# Reading a minibinder interface, mutation by mutation

The target is an RNA-binding S4 domain-containing protein from an Oscillospiraceae bacterium, possibly just one domain of it: MKTNTVTISTEFIRLDAFLKLTGEAPSGGQAKTWIQSGRITVNGEVCFQRGKKLRPGDNVGIGEEKTINVGSE

The starting design is a minibinder of 91 residues: SRELRRLKIAFAILYAAQDIIDDISDANPDKVKTKEFKRLQERSFDIENEIADLLKEAERDPSKFKRIRELFKELASVQEELFEIIERALQ

A model of the two together, with the target as the first chain:
Amino acid sequence: MKTNTVTISTEFIRLDAFLKLTGEAPSGGQAKTWIQSGRITVNGEVCFQRGKKLRPGDNVGIGEEKTINVGSE
Amino acid sequence: SRELRRLKIAFAILYAAQDIIDDISDANPDKVKTKEFKRLQERSFDIENEIADLLKEAERDPSKFKRIRELFKELASVQEELFEIIERALQ
């Protein structure tokens, strides 16, 4: 399992925006597809809420292979 | 229950409409993503999140159906405003 930390300068970021920010999703459409199909976890739980607010300390899992930690600037 | 199933279907429809709104705004950010648009879009996501949470609760507590229906009406209204902004911006 690979882990990264990607920092945000705001109080929070929406899940779909985060996937685009990190470069993990090649497009907004792909990010939404991943979320809707259940490929995305937030803090270990599958998350279908594309507008889920992520804050520093949260973890985003993509499939079974990658975890990205949300950090603060 | 039959009501819960109907509400989940209605939510999927509104979710898809929001998806279209978001895609159009991402394709035309300079014209569409005004301060007004961004505020309304943030509101629409807040409503989506509340509906999703309430649908989970409604599996065990049908008293939540009334609030869910109220939020559907609000989301639809917000989406109508978002489409109007898009129409004006992209004439």

The target site is rich in positive charge. Its helices supply D16, K20, K32 and Q36, and its loops supply F12, R14 and the stretch F48, Q49, R50, G51, K52 and K53. Binder helix 1 starts out facing mainly K32 and R50, while helix 2 lies along the loops.

All structures and outcomes here are computed predictions, and no affinity is measured. Every mutation is in the binder, and each mutant is built from and compared with the current lead, initially the starting design.

## 1. Position 22

Changing D to Q at position 22, in helix 1, makes little difference in silico. The aspartate forms a salt bridge with target K32 but sits near the like charge of target D16. Glutamine gives up the bridge and hydrogen bonds to D16, so gain and loss may cancel. The starting design stays.

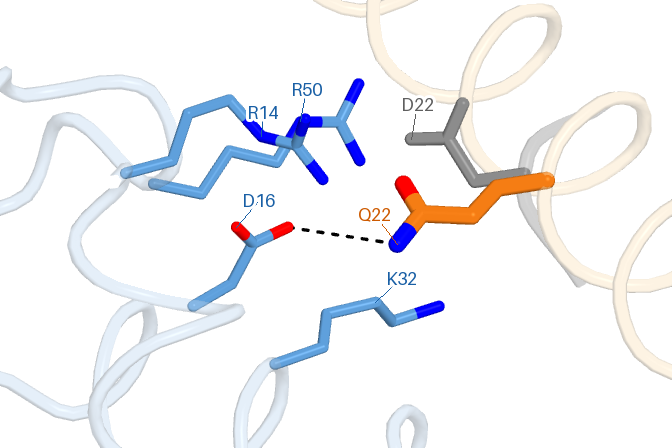
D to Q at position 22 near target R14, D16, K32 and R50, with the old side chain gray, the new one orange and target residues blue. Here and below, any dashes link polar atoms that lie close in one sampled model; a bond that most other predictions lack is treated as absent in the text.

## 2. Positions 15 and 26

Y to E at position 15 and D to E at position 26, both in helix 1, together outperform the starting design in silico. The tyrosine rests against target Q36 and R50. Glutamate keeps the backbone hydrogen bond to R50, adds a salt bridge there and hydrogen bonds to Q36. Position 26 loses its bridge to target K20. The pose also shifts, and neither mutation can be credited alone. This mutant becomes the current lead.

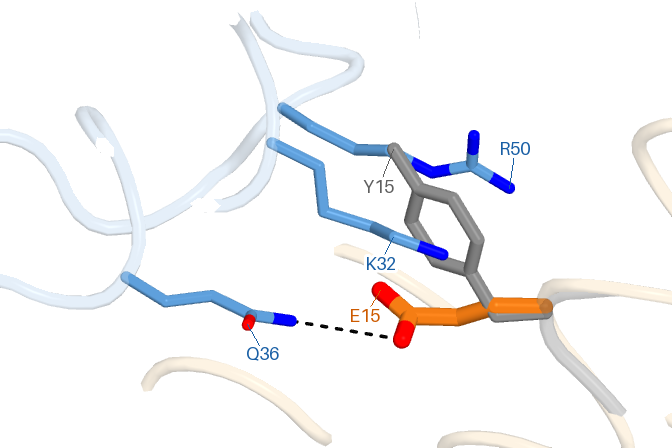
Y to E at position 15 near target K32, Q36 and R50, with the old binder laid onto the new pose.

## 3. Positions 49 and 56

With N to D at position 49 and K to E at position 56, both in helix 2, the mutant underperforms badly in silico. No reliable binding pose emerges. In the current lead, binder N49 hydrogen bonds to the backbone of target G51, and binder K56 lies against target F48. Aspartate lacks asparagine's hydrogen bond donor, a possible cause, though either mutation could be responsible.

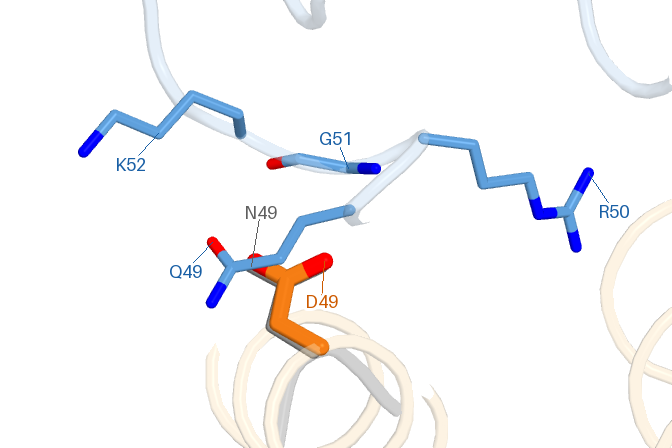
N to D at position 49, laid onto the earlier pose, near target Q49, R50, G51 and K52.

## 4. Positions 22 and 41

A mutant combining D to Q at position 22 with Q to N at position 41 outperforms the current lead in silico. Position 22 trades a salt bridge with target R14 for a glancing contact, and position 41, in helix 2, has no lasting target contact before or after. Binder D19 gains a bridge to target K32, but the contacts do not reveal which mutation helps. Both are carried forward.

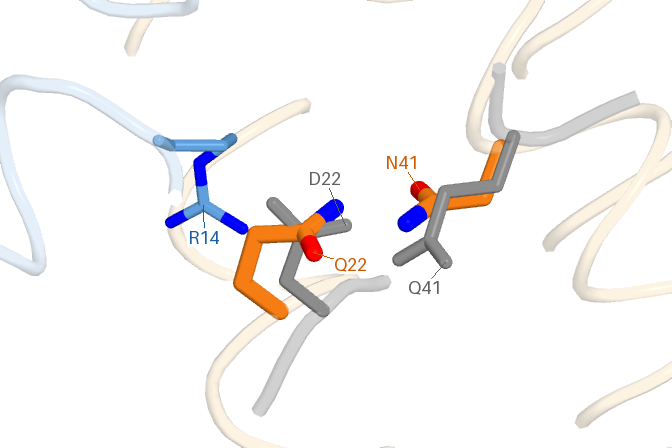
D to Q at position 22 and Q to N at position 41, with target R14.

## 5. Position 15

Shortening E to D at position 15 underperforms in silico. Aspartate still hydrogen bonds to target Q36 and makes salt bridges with target K32 and R50, but the backbone hydrogen bond to R50 disappears. That bond may matter more than extra charge pairing. The current lead keeps E15.

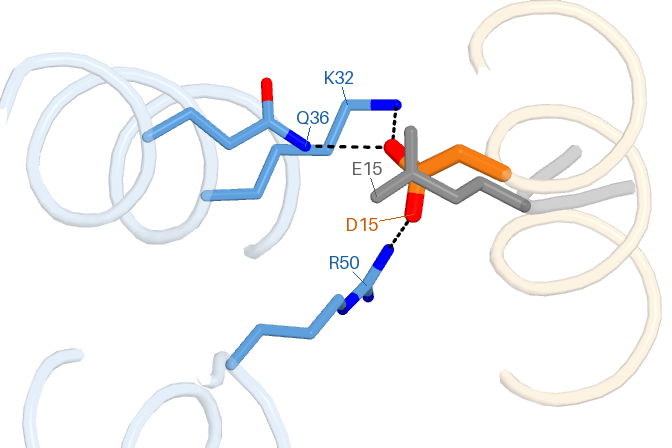
E to D at position 15, near target K32, Q36 and R50.

## 6. Positions 15 and 48

E to K at position 15 with E to R at position 48 underperforms by a wide margin in silico. The model cannot place this binder with confidence. Both glutamates contact target R50 in the current lead, E48 through a salt bridge from helix 2. Putting positive charges around that arginine probably repels it, and the pair is dropped.

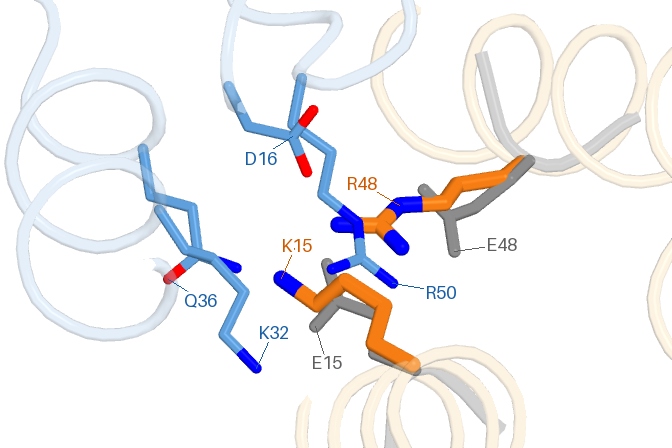
E to K at position 15 and E to R at position 48, laid onto the earlier pose, with target D16, K32, Q36 and R50.

## 7. Position 45

Replacing F with M at position 45, in helix 2, gives a mutant that underperforms in silico. The phenylalanine lies against target R14 and G51; methionine touches R14 and F12 but leaves G51. Salt bridges rearrange elsewhere, with binder D19 losing target K32. A flat ring probably covers the exposed glycine backbone better than a flexible chain, and F45 stays.

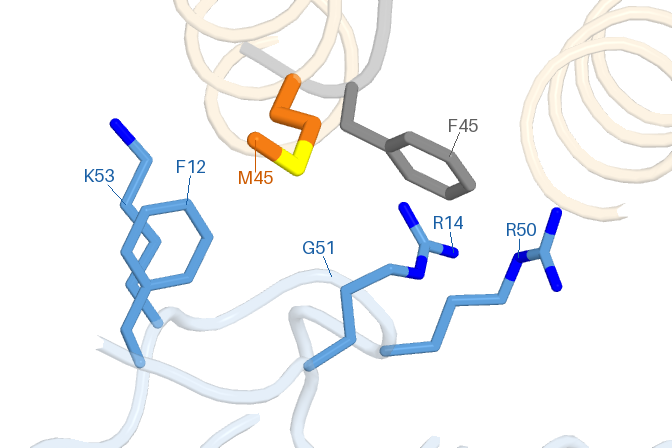
F to M at position 45, near target F12, R14, R50, G51 and K53.

## 8. Position 18

Q to D at position 18, in helix 1, underperforms heavily in silico. The glutamine only grazes target R50, whereas aspartate forms a salt bridge with target R14. Binder E48 switches from R50 to R14, and binder E15 loses its backbone hydrogen bond to R50. The new charge seems to reorganize the interface at the expense of R50, and it is not kept.

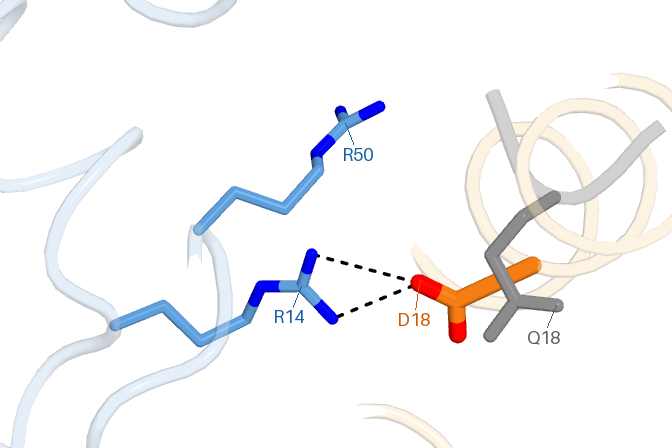
Q to D at position 18, with target R14 and R50.

## 9. Position 56

Exchanging K for F at position 56 leaves the mutant level with the current lead in silico. Both side chains rest on target F48. Lysine's long carbon chain may already supply what packing this spot offers, and K56 remains.

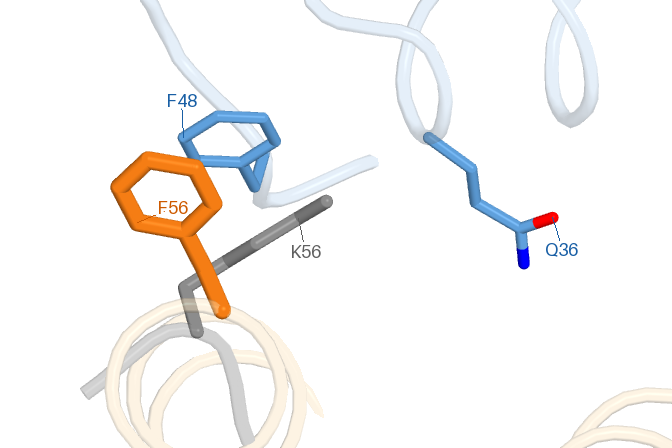
K to F at position 56, with target Q36 and F48.

## 10. Position 15

With E to Q at position 15, the mutant outperforms the current lead in silico. Glutamine retains the hydrogen bond to target Q36 and the backbone hydrogen bond to target R50, and adds packing against K32 and R50. It has glutamate's reach without the charge, suggesting that fit matters more than acidity here. This becomes the current lead.

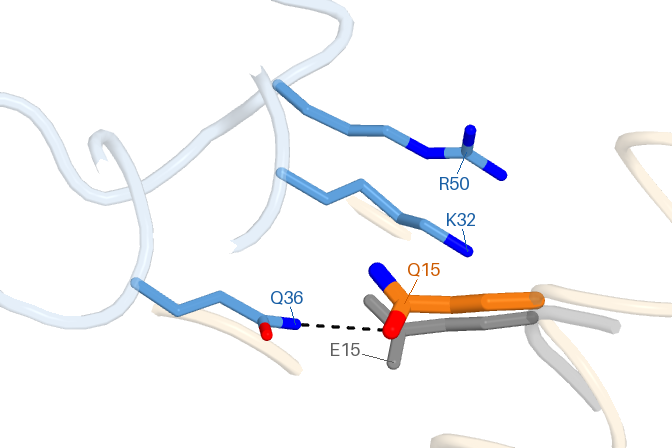
E to Q at position 15, near target K32, Q36 and R50.

## 11. Positions 42 and 45

Pairing E to R at position 42 with F to M at position 45 underperforms severely in silico. No dependable pose is found. Binder E42, in helix 2, has a salt bridge with target K53, which arginine would be expected to repel. Methionine at 45 is already unfavorable alone in mutant 7, so both mutations may contribute. Neither is kept.

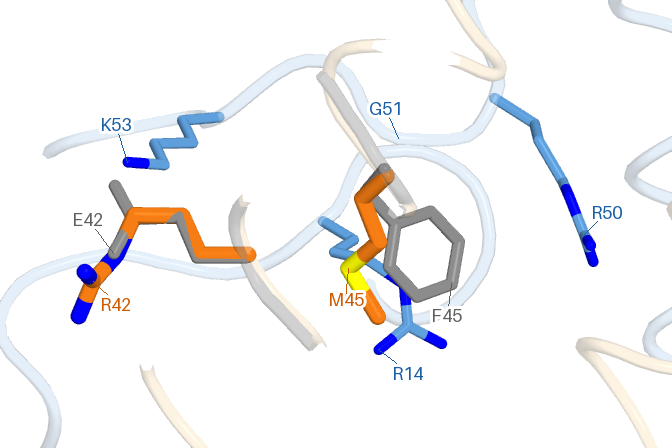
F to M at position 45 and E to R at position 42, laid onto the earlier pose, with target R14, R50, G51 and K53.

## 12. Positions 15 and 22

Q to E at position 15 plus Q to A at position 22 falls far behind in silico, underperforming the current lead. The prediction gives no trustworthy pose. Binder Q15 contacts target K32, Q36 and R50, while Q22 merely brushes target R14. Yet this mutant differs from mutant 4 only by the alanine, which implicates position 22, at least alongside E15. Its light contact does not explain so large an effect. Both glutamines stay.

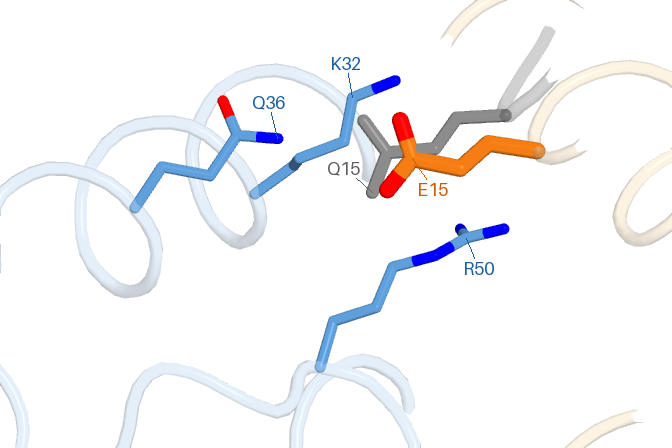
Q to E at position 15, with target K32, Q36 and R50.

## 13. Position 56

K to M at position 56 performs about as well as the current lead in silico. Methionine sits against target F48 just as lysine does. With mutant 9, this suggests that the positive charge is dispensable, though removing it gains nothing. K56 is retained.

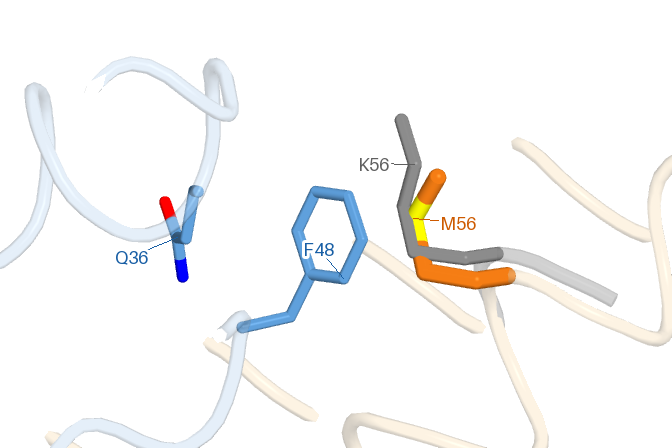
K to M at position 56, with target Q36 and F48.

## 14. Positions 45 and 49

The mutant with F to S at position 45 and N to S at position 49 greatly underperforms in silico. Its placement on the target is uncertain. In the current lead, binder F45 leans on target R14, and N49 fits against target Q49 and G51. Serine is probably too small to replace those contacts, although the two effects cannot be separated. Both mutations are discarded.

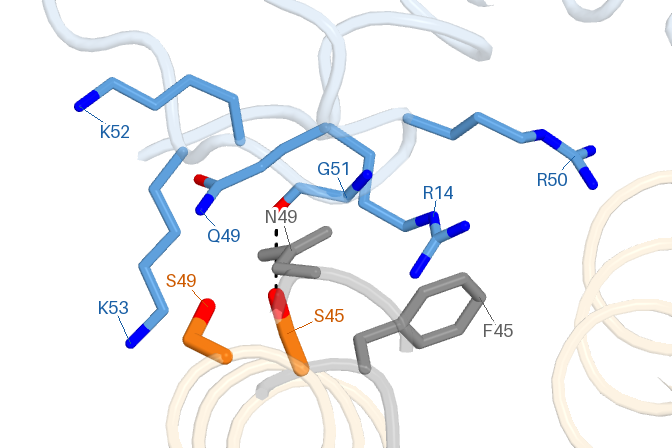
F to S at position 45 and N to S at position 49, with target R14, Q49, R50, G51, K52 and K53.

## 15. Position 52

Changing A to I at position 52, in helix 2, outperforms the current lead in silico. Alanine touches target F48, and the larger isoleucine reaches Q49 too, plausibly filling spare room. Binder F45 gains contact with target R50 and binder D46 bridges to target K53, while binder Q15 loses its contacts with K32 and Q36. This mutant takes over as the current lead.

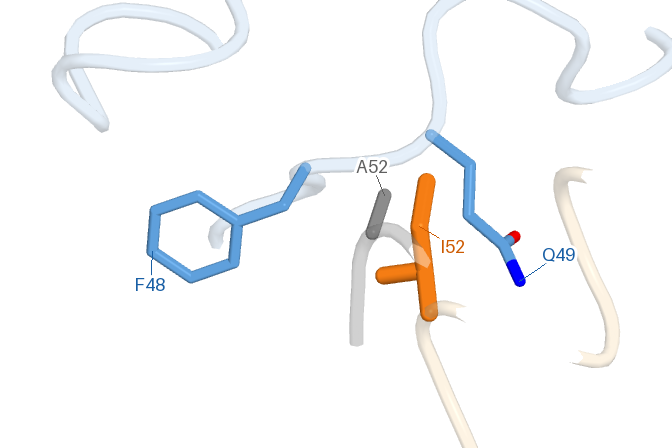
A to I at position 52, with target F48 and Q49.

## 16. Position 45

F to H at position 45 underperforms sharply in silico. Phenylalanine now lies across target R14, R50 and G51, but with histidine no convincing pose appears. A ring alone is apparently not enough: histidine is smaller and more polar, and may cover this patch poorly. F45 stays.

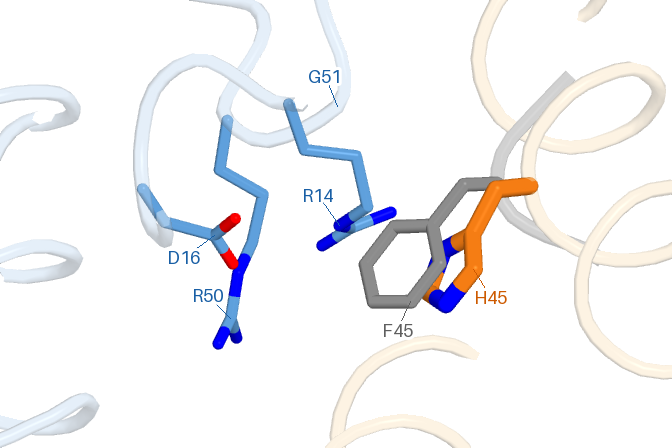
F to H at position 45, with target R14, D16, R50 and G51.

## 17. Positions 19 and 48

Together, D to L at position 19 and E to S at position 48 underperform drastically in silico. The binder has no well-supported pose. Its D19, in helix 1, bridges to target K32 and R50, and its E48 bridges to R50. Neither replacement can pair with those charges, a likely reason for the loss, though their separate shares are unknown. Both acids are retained.

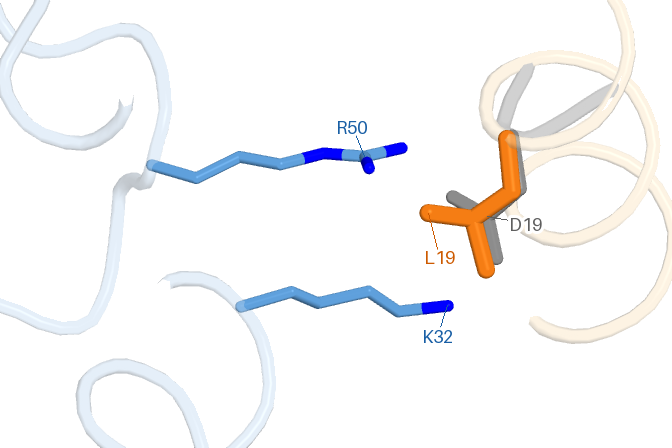
D to L at position 19, laid onto the earlier pose, with target K32 and R50.

## 18. Positions 45 and 49

Combining F to L at position 45 with N to D at position 49 also underperforms by far in silico. Again the pose is unresolved. Leucine lacks the flat face that covers target R14, R50 and G51, and aspartate may disturb asparagine's hydrogen bonds with target Q49 and G51. Either change could be the cause, and neither is kept.

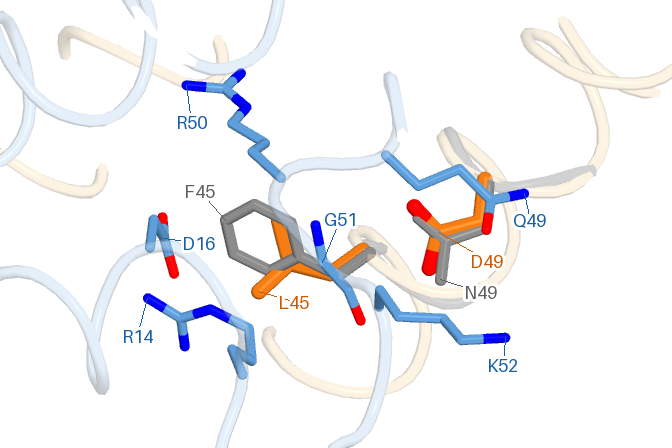
N to D at position 49 and F to L at position 45, laid onto the earlier pose, with target R14, D16, Q49, R50, G51 and K52.

## 19. Position 19

Lengthening D to E at position 19 underperforms in silico. Both acids pack against target K32 and bridge to K32 and R50, so the contacts do not explain the difference. The longer side chain may pay more in lost flexibility. D19 remains.

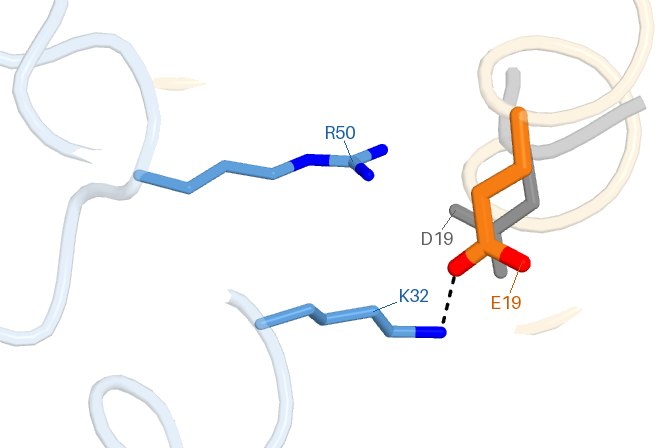
D to E at position 19, with target K32 and R50.

## What the predictions favor

The best design overall is mutant 15, which far outperforms the start in silico and has a confidently predicted interface. It carries Y to Q at position 15, D to Q at 22, D to E at 26, Q to N at 41 and A to I at 52.

Its sequence is: SRELRRLKIAFAILQAAQDIIQDISEANPDKVKTKEFKRLNERSFDIENEIIDLLKEAERDPSKFKRIRELFKELASVQEELFEIIERALQ

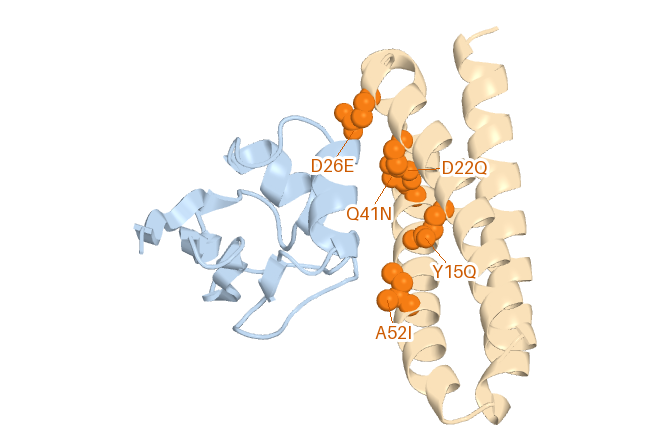
The whole final complex, with the target pale blue, the binder pale orange and side chains that differ from the start as orange spheres.

The predictions favor well-placed acids facing the target's positive charges: binder D19 toward K32 and R50, E48 toward R50, and E42 and D46 toward K53. Along the loop, they favor phenylalanine at 45 over target R14, R50 and G51, and the larger hydrophobic isoleucine at 52 against target F48 and Q49. Binder N49 and D53 supply hydrogen bonds to this loop, although N49 is only ever changed alongside another residue and D53 is untested.

More negative charge is not always better, since neutral glutamine is preferred at 15 and 18. Glutamine is also worth keeping at 22, while position 56 tolerates lysine, methionine or phenylalanine. The predictions argue against positive charges facing target R50 or K53, replacing F45 or N49, and lengthening D19 or removing it together with E48.